Mutations in a minibinder against an AlgR-like protein

The starting design was an 81-residue helical minibinder that lay with its first two helices against an alginate biosynthesis regulatory protein AlgR-like protein from Saccharospirillaceae. All structures and binding effects described here came from computation, and none was measured.

Target sequence: MRVLVVDDEPLARERLVRFLQDIDDVENIATASSGEEALSKLNDFRADVLLLDIRMPGLNGLSVADRVQQQEQPPAIIFCTAYDDHAMEAFQVRAQSYLLKPIQRQALTDALHTCRRLNRAQVQALDTQQQVDSLSVQHGREKEIWPLSDVYFFRAEQKYVMLFGLHGERVVDESLKALEQRFASSFVRVHRNTLIARARVEKLYRDHEGGYWVRVRGVEEPIAVSRRHAREVRALFD

Starting binder sequence: STPAERRELMEIFISLNMARLVIQALEMYPSPLNRDLIEEVAEDLDRIAGRIEAVRYLAAARPLQEWLDSLQRQVEALQAQ

Backbone model:
Amino acid sequence: MRVLVVDDEPLARERLVRFLQDIDDVENIATASSGEEALSKLNDFRADVLLLDIRMPGLNGLSVADRVQQQEQPPAIIFCTAYDDHAMEAFQVRAQSYLLKPIQRQALTDALHTCRRLNRAQVQALDTQQQVDSLSVQHGREKEIWPLSDVYFFRAEQKYVMLFGLHGERVVDESLKALEQRFASSFVRVHRNTLIARARVEKLYRDHEGGYWVRVRGVEEPIAVSRRHAREVRALFD
Amino acid sequence: STPAERRELMEIFISLNMARLVIQALEMYPSPLNRDLIEEVAEDLDRIAGRIEAVRYLAAARPLQEWLDSLQRQVEALQAQ
Repeated sequence: MRVLVVDDEPLARERLVRFLQDIDDVENIATASSGEEALSKLNDFRADVLLLDIRMPGLNGLSVADRVQQQEQPPAIIFCTAYDDHAMEAFQVRAQSYLLKPIQRQALTDALHTCRRLNRAQVQALDTQQQVDSLSVQHGREKEIWPLSDVYFFRAEQKYVMLFGLHGERVVDESLKALEQRFASSFVRVHRNTLIARARVEKLYRDHEGGYWVRVRGVEEPIAVSRRHAREVRALFD
Repeated sequence: STPAERRELMEIFISLNMARLVIQALEMYPSPLNRDLIEEVAEDLDRIAGRIEAVRYLAAARPLQEWLDSLQRQVEALQAQ
């Protein structure tokens, strides 16, 4: 996390720098003594977080924030303010965090934690969308993204789980149990070693020896179904 | 109210605002992987509830309590998904 501290008072600025140095995920700290200096430094210092004093001579913190928010990827802004009775009303319309001066160590830590939580929520949503609708698989030295609709079945073979689908076969880094849990809405277990796509199940039948088999659309050979799972597979047709 | 009481009311407001920002992000970016983060926010709201209780004798605590109640309902809706 890269932090720019903006305050016109040197002792306040130095105090914040000392607090930030004790926070593990703060990697780089820059300072500015004015709003103008802050805007200039943001050209070269890629800040993740801007600690921004509101009341400064010249360009004030609210004006700095308005200019910073026009960037394509603006830093998260944490305003530093002195208490007054109408401050709460002025801040309710902004989507930023605030700190009351004199700033306490725990309050600074909490505000930075909020910034991390906001980023976590966005990243986890992107990861979930890929996990629900697609699967990343290794192919040689590269990773491929498969739409889940292109996958016919998974099979555990010795120490690997194999994916079989529209574009051939791939080794998968996840266990069959993890895949079953992750894709429970789209895949069903038919054997201790096999998951099949629910939407591709066409037919369940028994052979002359009492073995259970399923026809899967796109798969030439029928897939064996264990006796334990035959009831669950049959329920797909109800 | 004393200066210390006014500072505590403002600290409570700031904490509610931080929780609101996280709740808005969780609503905008839904994910099954957010369970731990939803629980973290719920715990924060419980701590804020204790801070509001400590100042309930102040008239200004009432709108903070109403805001907390609203945020708790939003978290409950997220937990139900």

Binder helix 1 ran across a largely nonpolar target surface that included Tyr83, Met88, Phe91, Tyr98 and Leu100. The following loop and helix 2 met the target's C-terminal helix, where binder Glu40 and Asp44 formed salt bridges with arginines. Each candidate was made by mutating the best design so far and was compared with it.

Candidate 1. The mutations p.Phe13Gln and p.Ile14Met altered helix 1, where Phe13 had rested on target Met88 and Ile14 on target Tyr98. Together they made predicted binding about the same, and neither was kept. Gln13 only grazed Met88, while Met14 reached target Tyr98, Leu99 and Leu100. The longer reach of methionine may have offset the lost aromatic contact.

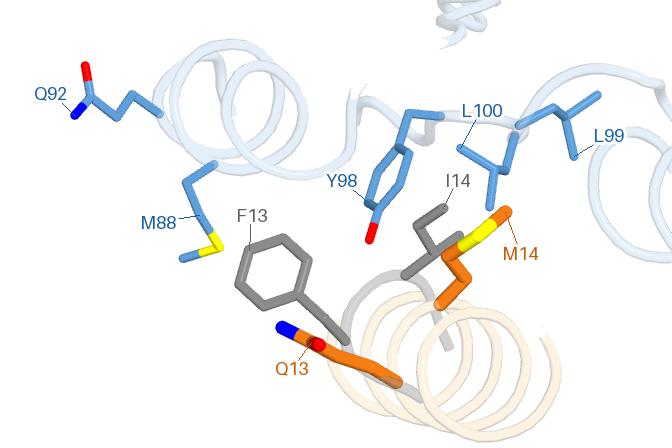
Binder mutations p.Phe13Gln and p.Ile14Met near target Met88, Tyr98, Leu99 and Leu100, with old side chains in gray, new ones in orange and target residues in blue. Here and below, any dashes link polar atoms that lie close in one sampled model; the description keeps to bonds found in a majority of the models.

Candidate 2. This candidate combined p.Met10Gln in helix 1 with p.Glu40Ile in helix 2. Met10 had contacted target Tyr83, Met88, Phe91 and Leu100, and Glu40 had paired with target Arg117 and Arg120. Against the best design so far, the pair was predicted to give a far poorer binder and was dropped. No reliable bound arrangement emerged. Isoleucine cannot form salt bridges, a plausible cause, although the glutamine may also have contributed.

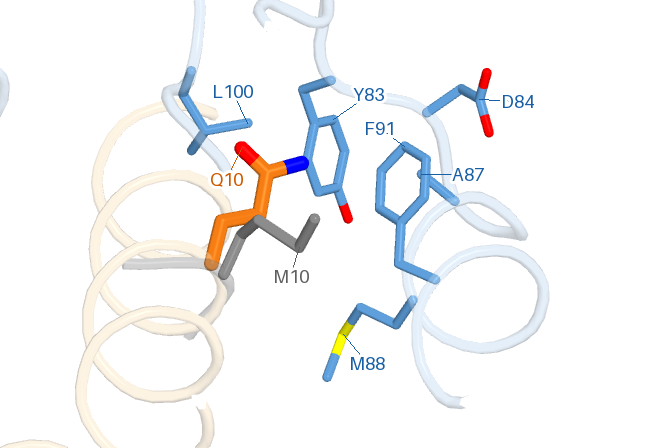
Binder mutation p.Met10Gln, superimposed on the earlier design's pose, near target Tyr83, Met88, Phe91 and Leu100.

Candidate 3. In helix 1, p.Arg6Asn replaced a residue lying against target Tyr83, and p.Leu26Arg one that just brushed target Ala121. Were the binder to take on both, the modelled result would be a loss of binding, so they were set aside. The variant's placement was uncertain. Asparagine may have been too short to reach the tyrosine, or the new arginine unwelcome beside an arginine-rich target helix.

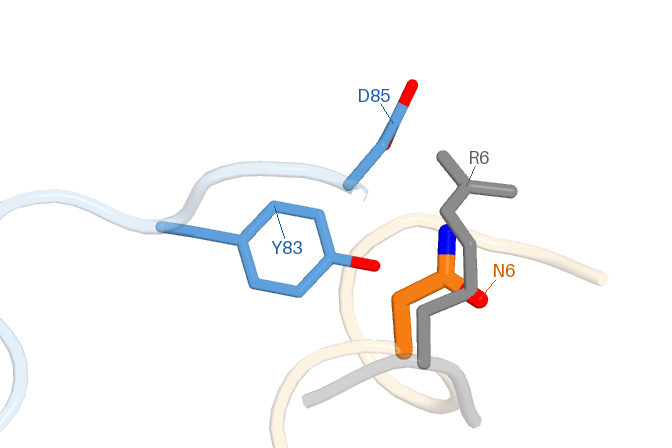
Binder mutation p.Arg6Asn near target Tyr83 and Asp85.

Candidate 4. The single mutation p.Met10Glu put an acid in place of the methionine that met target Tyr83, Met88, Phe91 and Leu100. This form was predicted to grip the target more tightly and became the best design so far. Glu10 still touched Tyr83 and Leu100 and now hydrogen-bonded to target Tyr98. Glutamate probably suited the site because its methylene groups can lie on nonpolar surface while its carboxylate accepts a bond from the tyrosine hydroxyl.

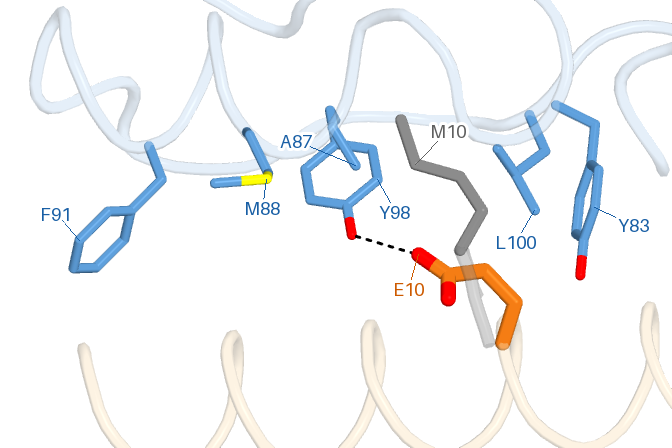
Binder mutation p.Met10Glu among target Tyr83, Met88, Phe91, Tyr98 and Leu100.

Candidate 5. The mutation p.Ile14Val shortened a helix 1 side chain that now touched target Tyr98 and Leu100. The variant roughly kept its predicted affinity, and Ile14 stayed. Val14 retained both partners. Elsewhere, binder Asn17 gained a hydrogen bond to the backbone of target Gln96, and binder Arg7 lost its packing against Leu100. Position 14 appeared to tolerate nonpolar side chains of differing size.

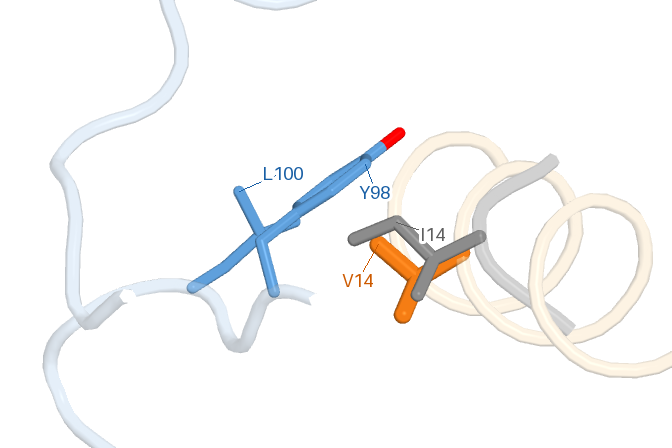
Binder mutation p.Ile14Val beside target Tyr98 and Leu100.

Candidate 6. The mutations p.Met18Asn and p.Glu27Lys both fell in helix 1. Met18 had lain against target Ser97, Asp110, Ala111 and Thr114, whereas Glu27 had no lasting contact. The pair made computed binding stronger and was carried forward. Asn18 touched only Thr114, and Lys27 stayed clear of the target. Binder Phe13 gained contact with target Tyr98, Leu21 with target Ser97, and Asn17 bonded to the target Gln96 backbone. A smaller residue at 18 may have let the helix settle better, but neither mutation was tested alone.

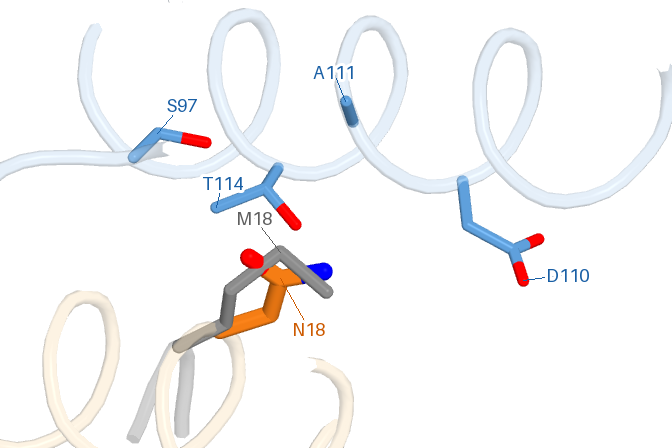
Binder mutation p.Met18Asn near target Ser97, Asp110, Ala111 and Thr114.

Candidate 7. Here p.Glu10Leu accompanied p.Arg73Lys. In the current model, Glu10 touched target Tyr83, Met88 and Leu100, while Arg73 in helix 3 was off the interface. The pair was predicted to leave a poorer binder than the best design so far and was not kept. Leu10 had the same neighbours, and Lys73 had none on the target. Among several shifts, binder Arg20 lost a hydrogen bond to the target Gln92 backbone and Asn18 gained one to target Ser97. Removing the acid may have mattered, but the contacts offered no clear explanation.

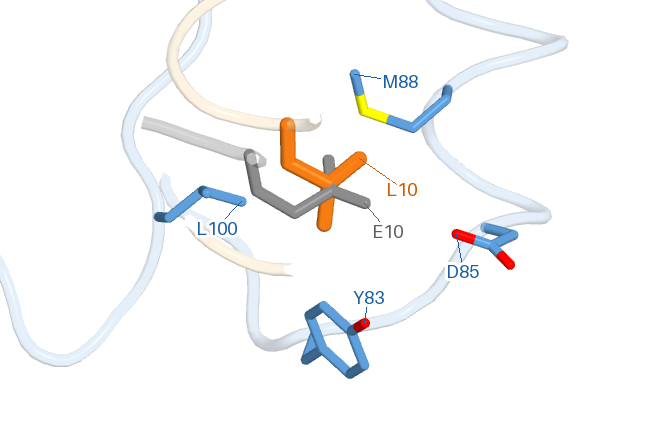
Binder mutation p.Glu10Leu near target Tyr83, Asp85, Met88 and Leu100.

Candidate 8. The mutations p.Pro63Gly and p.Trp67Phe lay in helix 3, where Pro63 had no persistent target contact and Trp67 only skimmed target Gln92. With both, the predicted result was a large improvement in binding, and this became the best design so far. Neither new residue engaged the target. Binder Glu10 regained its hydrogen bond to target Tyr98 and left target Tyr83, while Phe13 lost contact with Tyr98. These shifts hardly explained so large a gain. Removing a helical proline or shrinking the aromatic side chain may have changed how the bundle supported helix 1.

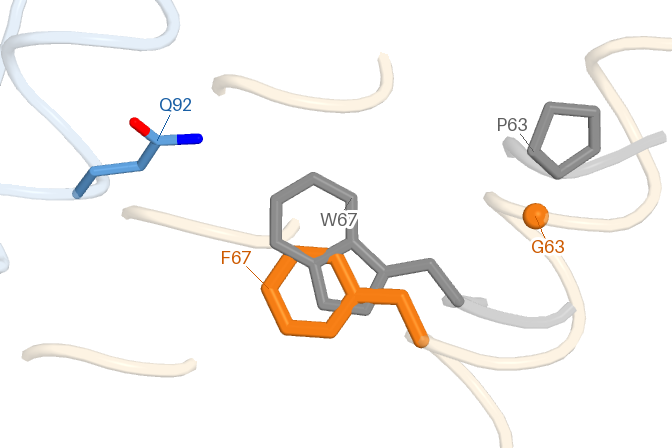
Binder mutations p.Pro63Gly and p.Trp67Phe, with target Gln92.

Candidate 9. The mutations p.Glu53Asp in helix 2 and p.Tyr57His in the next loop changed residues with no steady hold on the target. This form gripped about as tightly in the prediction and was not adopted. Both replacements also stayed off the interface, which probably accounted for their lack of effect.

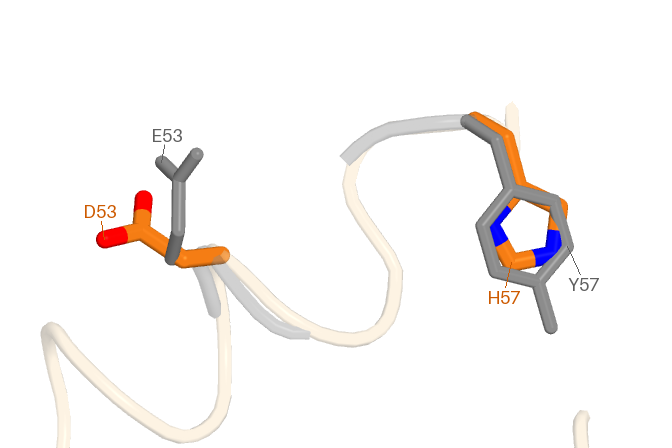
Binder mutations p.Glu53Asp and p.Tyr57His, with no target residue near enough to be drawn.

Candidate 10. This candidate paired p.Glu10Leu with p.Arg35Lys. Glu10 was now bonded to target Tyr98 and touching target Leu100, while Arg35 in helix 2 had no stable partner on the target. The variant lost much of its predicted affinity and was discarded. Leu10 contacted target Tyr83, Ala87, Met88 and Leu100 but could not bond to Tyr98, and Lys35 remained unengaged. Suspicion fell on the loss of the acid, as the other mutation was conservative.

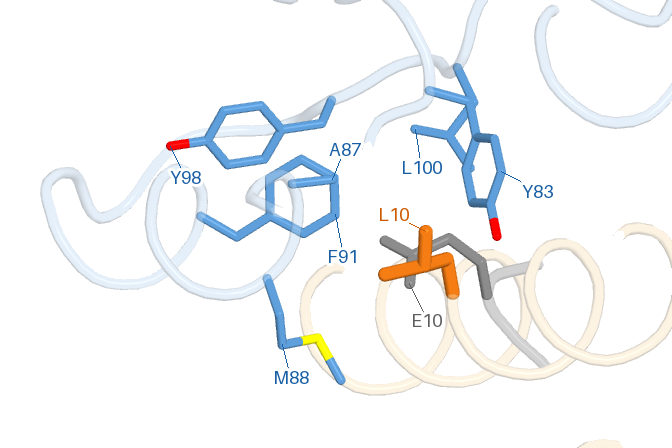
Binder mutation p.Glu10Leu among target Tyr83, Ala87, Met88, Tyr98 and Leu100.

Candidate 11. In helix 1, p.Val22Pro replaced a residue resting on target Arg117, and p.Ala25Gly one in faint contact with target Leu118 and Ala121. They made predicted binding far weaker and were rejected. The complex could not be modelled with confidence. Proline and glycine both tend to destabilize helices, so either could have disrupted this part of the binding face.

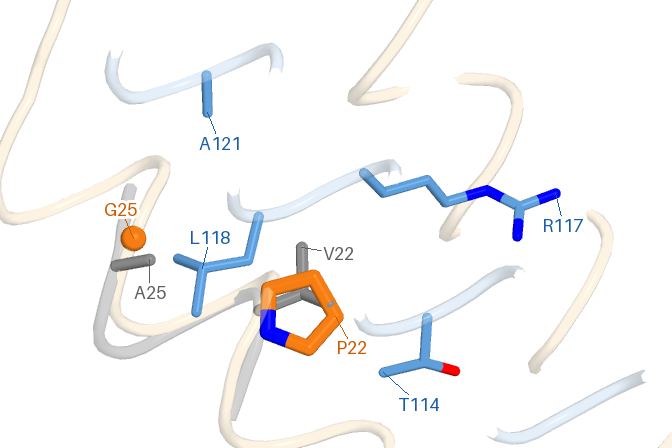
Binder mutations p.Val22Pro and p.Ala25Gly near target Arg117, Leu118 and Ala121.

Candidate 12. The mutation p.Glu10Leu was made alone, removing the glutamate that bonded to target Tyr98 and touched target Leu100. Against the best design so far, it was predicted to leave a far poorer binder, and Glu10 stayed. Leu10 nestled among target Tyr83, Met88, Phe91 and Leu100, much as methionine had, and binder Glu11 and Ile14 gained contacts with Leu100 and Phe91, respectively. Broader packing thus did not compensate. The site seemed to prefer a carboxylate, perhaps partly for the Tyr98 bond, although that bond was absent from the design against which candidate 7 was judged.

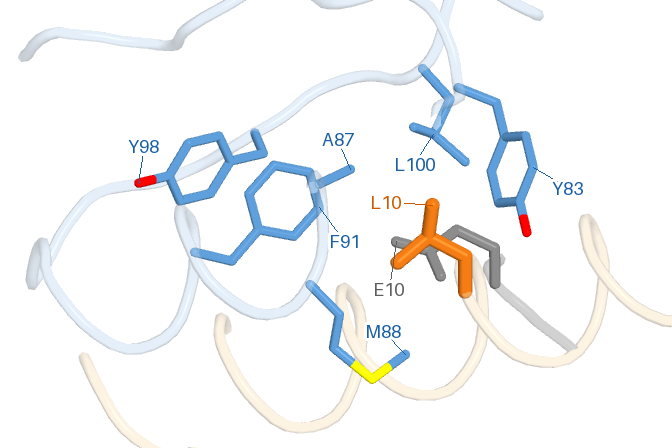
Binder mutation p.Glu10Leu among target Tyr83, Met88, Phe91, Tyr98 and Leu100.

Candidate 13. The mutations p.Asn34Leu and p.Asp36Leu lay early in helix 2. Asn34 had lightly touched target Ala121 and Gln124, and Asp36 had grazed target Arg120. Taking on both would bring a large predicted loss of binding, so neither was retained. No dependable binding geometry was found. Leucines may have been ill suited to this polar edge, and one of them removed a negative charge near the target's arginines.

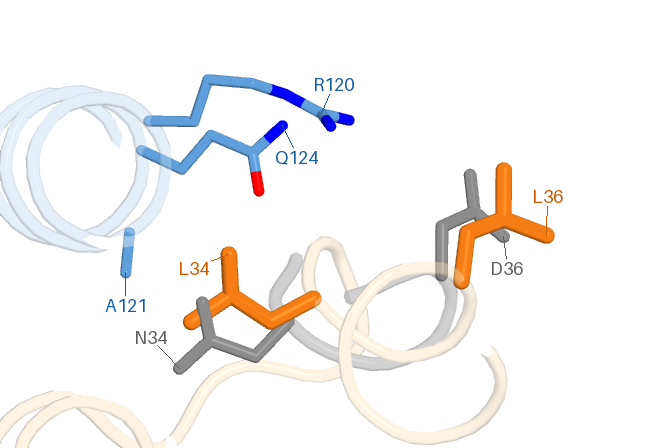
Binder mutations p.Asn34Leu and p.Asp36Leu near target Arg120, Ala121 and Gln124.

Candidate 14. This candidate carried p.Asn17Ser and p.Asn34Gly. Asn17 in helix 1 had lain against target Phe91 and bonded to the target Gln96 backbone, while Asn34 had brushed target Ala121 and Gln124. This form was predicted to grip far less tightly and was dropped. Its position on the target was unresolved. Serine may have been too short for the backbone bond. Alternatively, Asn34, replaced in candidate 13 as well, may have mattered more than its slight contacts suggested.

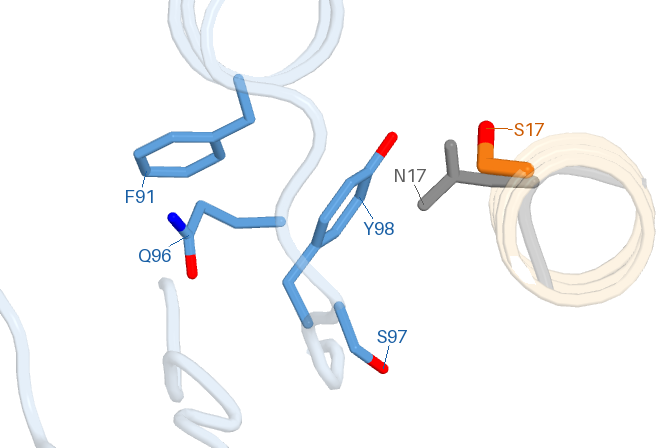
Binder mutation p.Asn17Ser near target Phe91, Gln96, Ser97 and Tyr98.

Candidate 15. The mutation p.Val22Met changed the valine against target Arg117, and p.Arg35Gln a residue off the interface. The variant suffered a large drop in predicted affinity and was not kept. Again, no trustworthy complex was obtained. Methionine may have crowded the arginine that binder Glu40 and Asp44 engaged, but an effect of losing Arg35 could not be excluded.

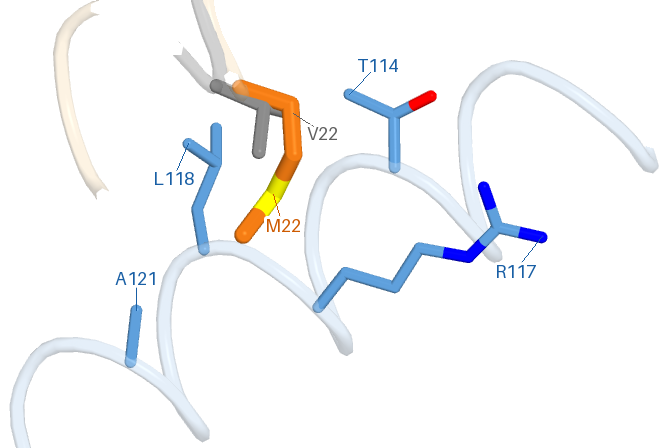
Binder mutation p.Val22Met near target Thr114, Arg117, Leu118 and Ala121.

The best design overall was candidate 8, carrying p.Met10Glu, p.Met18Asn, p.Glu27Lys, p.Pro63Gly and p.Trp67Phe. It was predicted to bind far better than the starting design, and its interface was modelled with confidence.

Final binder sequence: STPAERRELEEIFISLNNARLVIQALKMYPSPLNRDLIEEVAEDLDRIAGRIEAVRYLAAARGLQEFLDSLQRQVEALQAQ

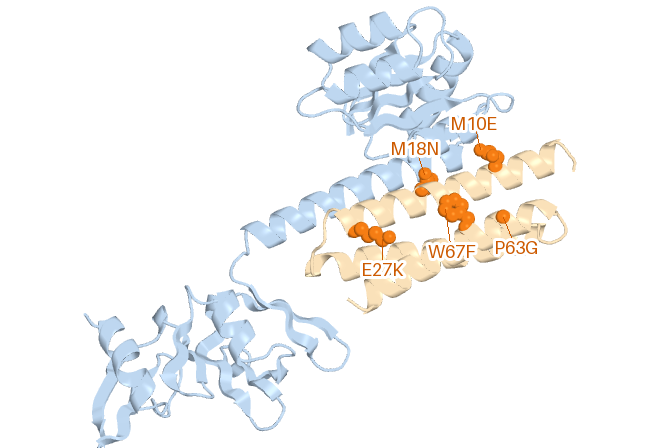
The whole final complex, with the target in pale blue, the binder in pale orange and side chains that differ from the start as orange spheres.

On binder helix 1, the predictions favored glutamate at position 10 to meet target Tyr98, the best-supported preference, and a nonpolar residue at 14. The favored design also used Arg7 to bond to the backbone of target Leu100 and Pro102, Asn17 to bond to that of target Gln96, Leu21 against target Ala95 and Ser97, and a compact Val22 against target Arg117. Along the target's C-terminal helix, it relied on binder Glu40 and Asp44 for salt bridges, Leu37 for packing, and Ser31 and the Leu33 backbone for hydrogen bonds. Asn18 with Lys27, and Gly63 with Phe67, were favored only as pairs.

The predictions argued against leucine at binder position 10, despite its nonpolar surroundings. On the weaker evidence of paired mutations, they also disfavored helix-breaking residues in helix 1, hydrophobic replacements for the acids near the target's arginines, and changes to binder Arg6, Asn17, Val22, Leu26 or Asn34.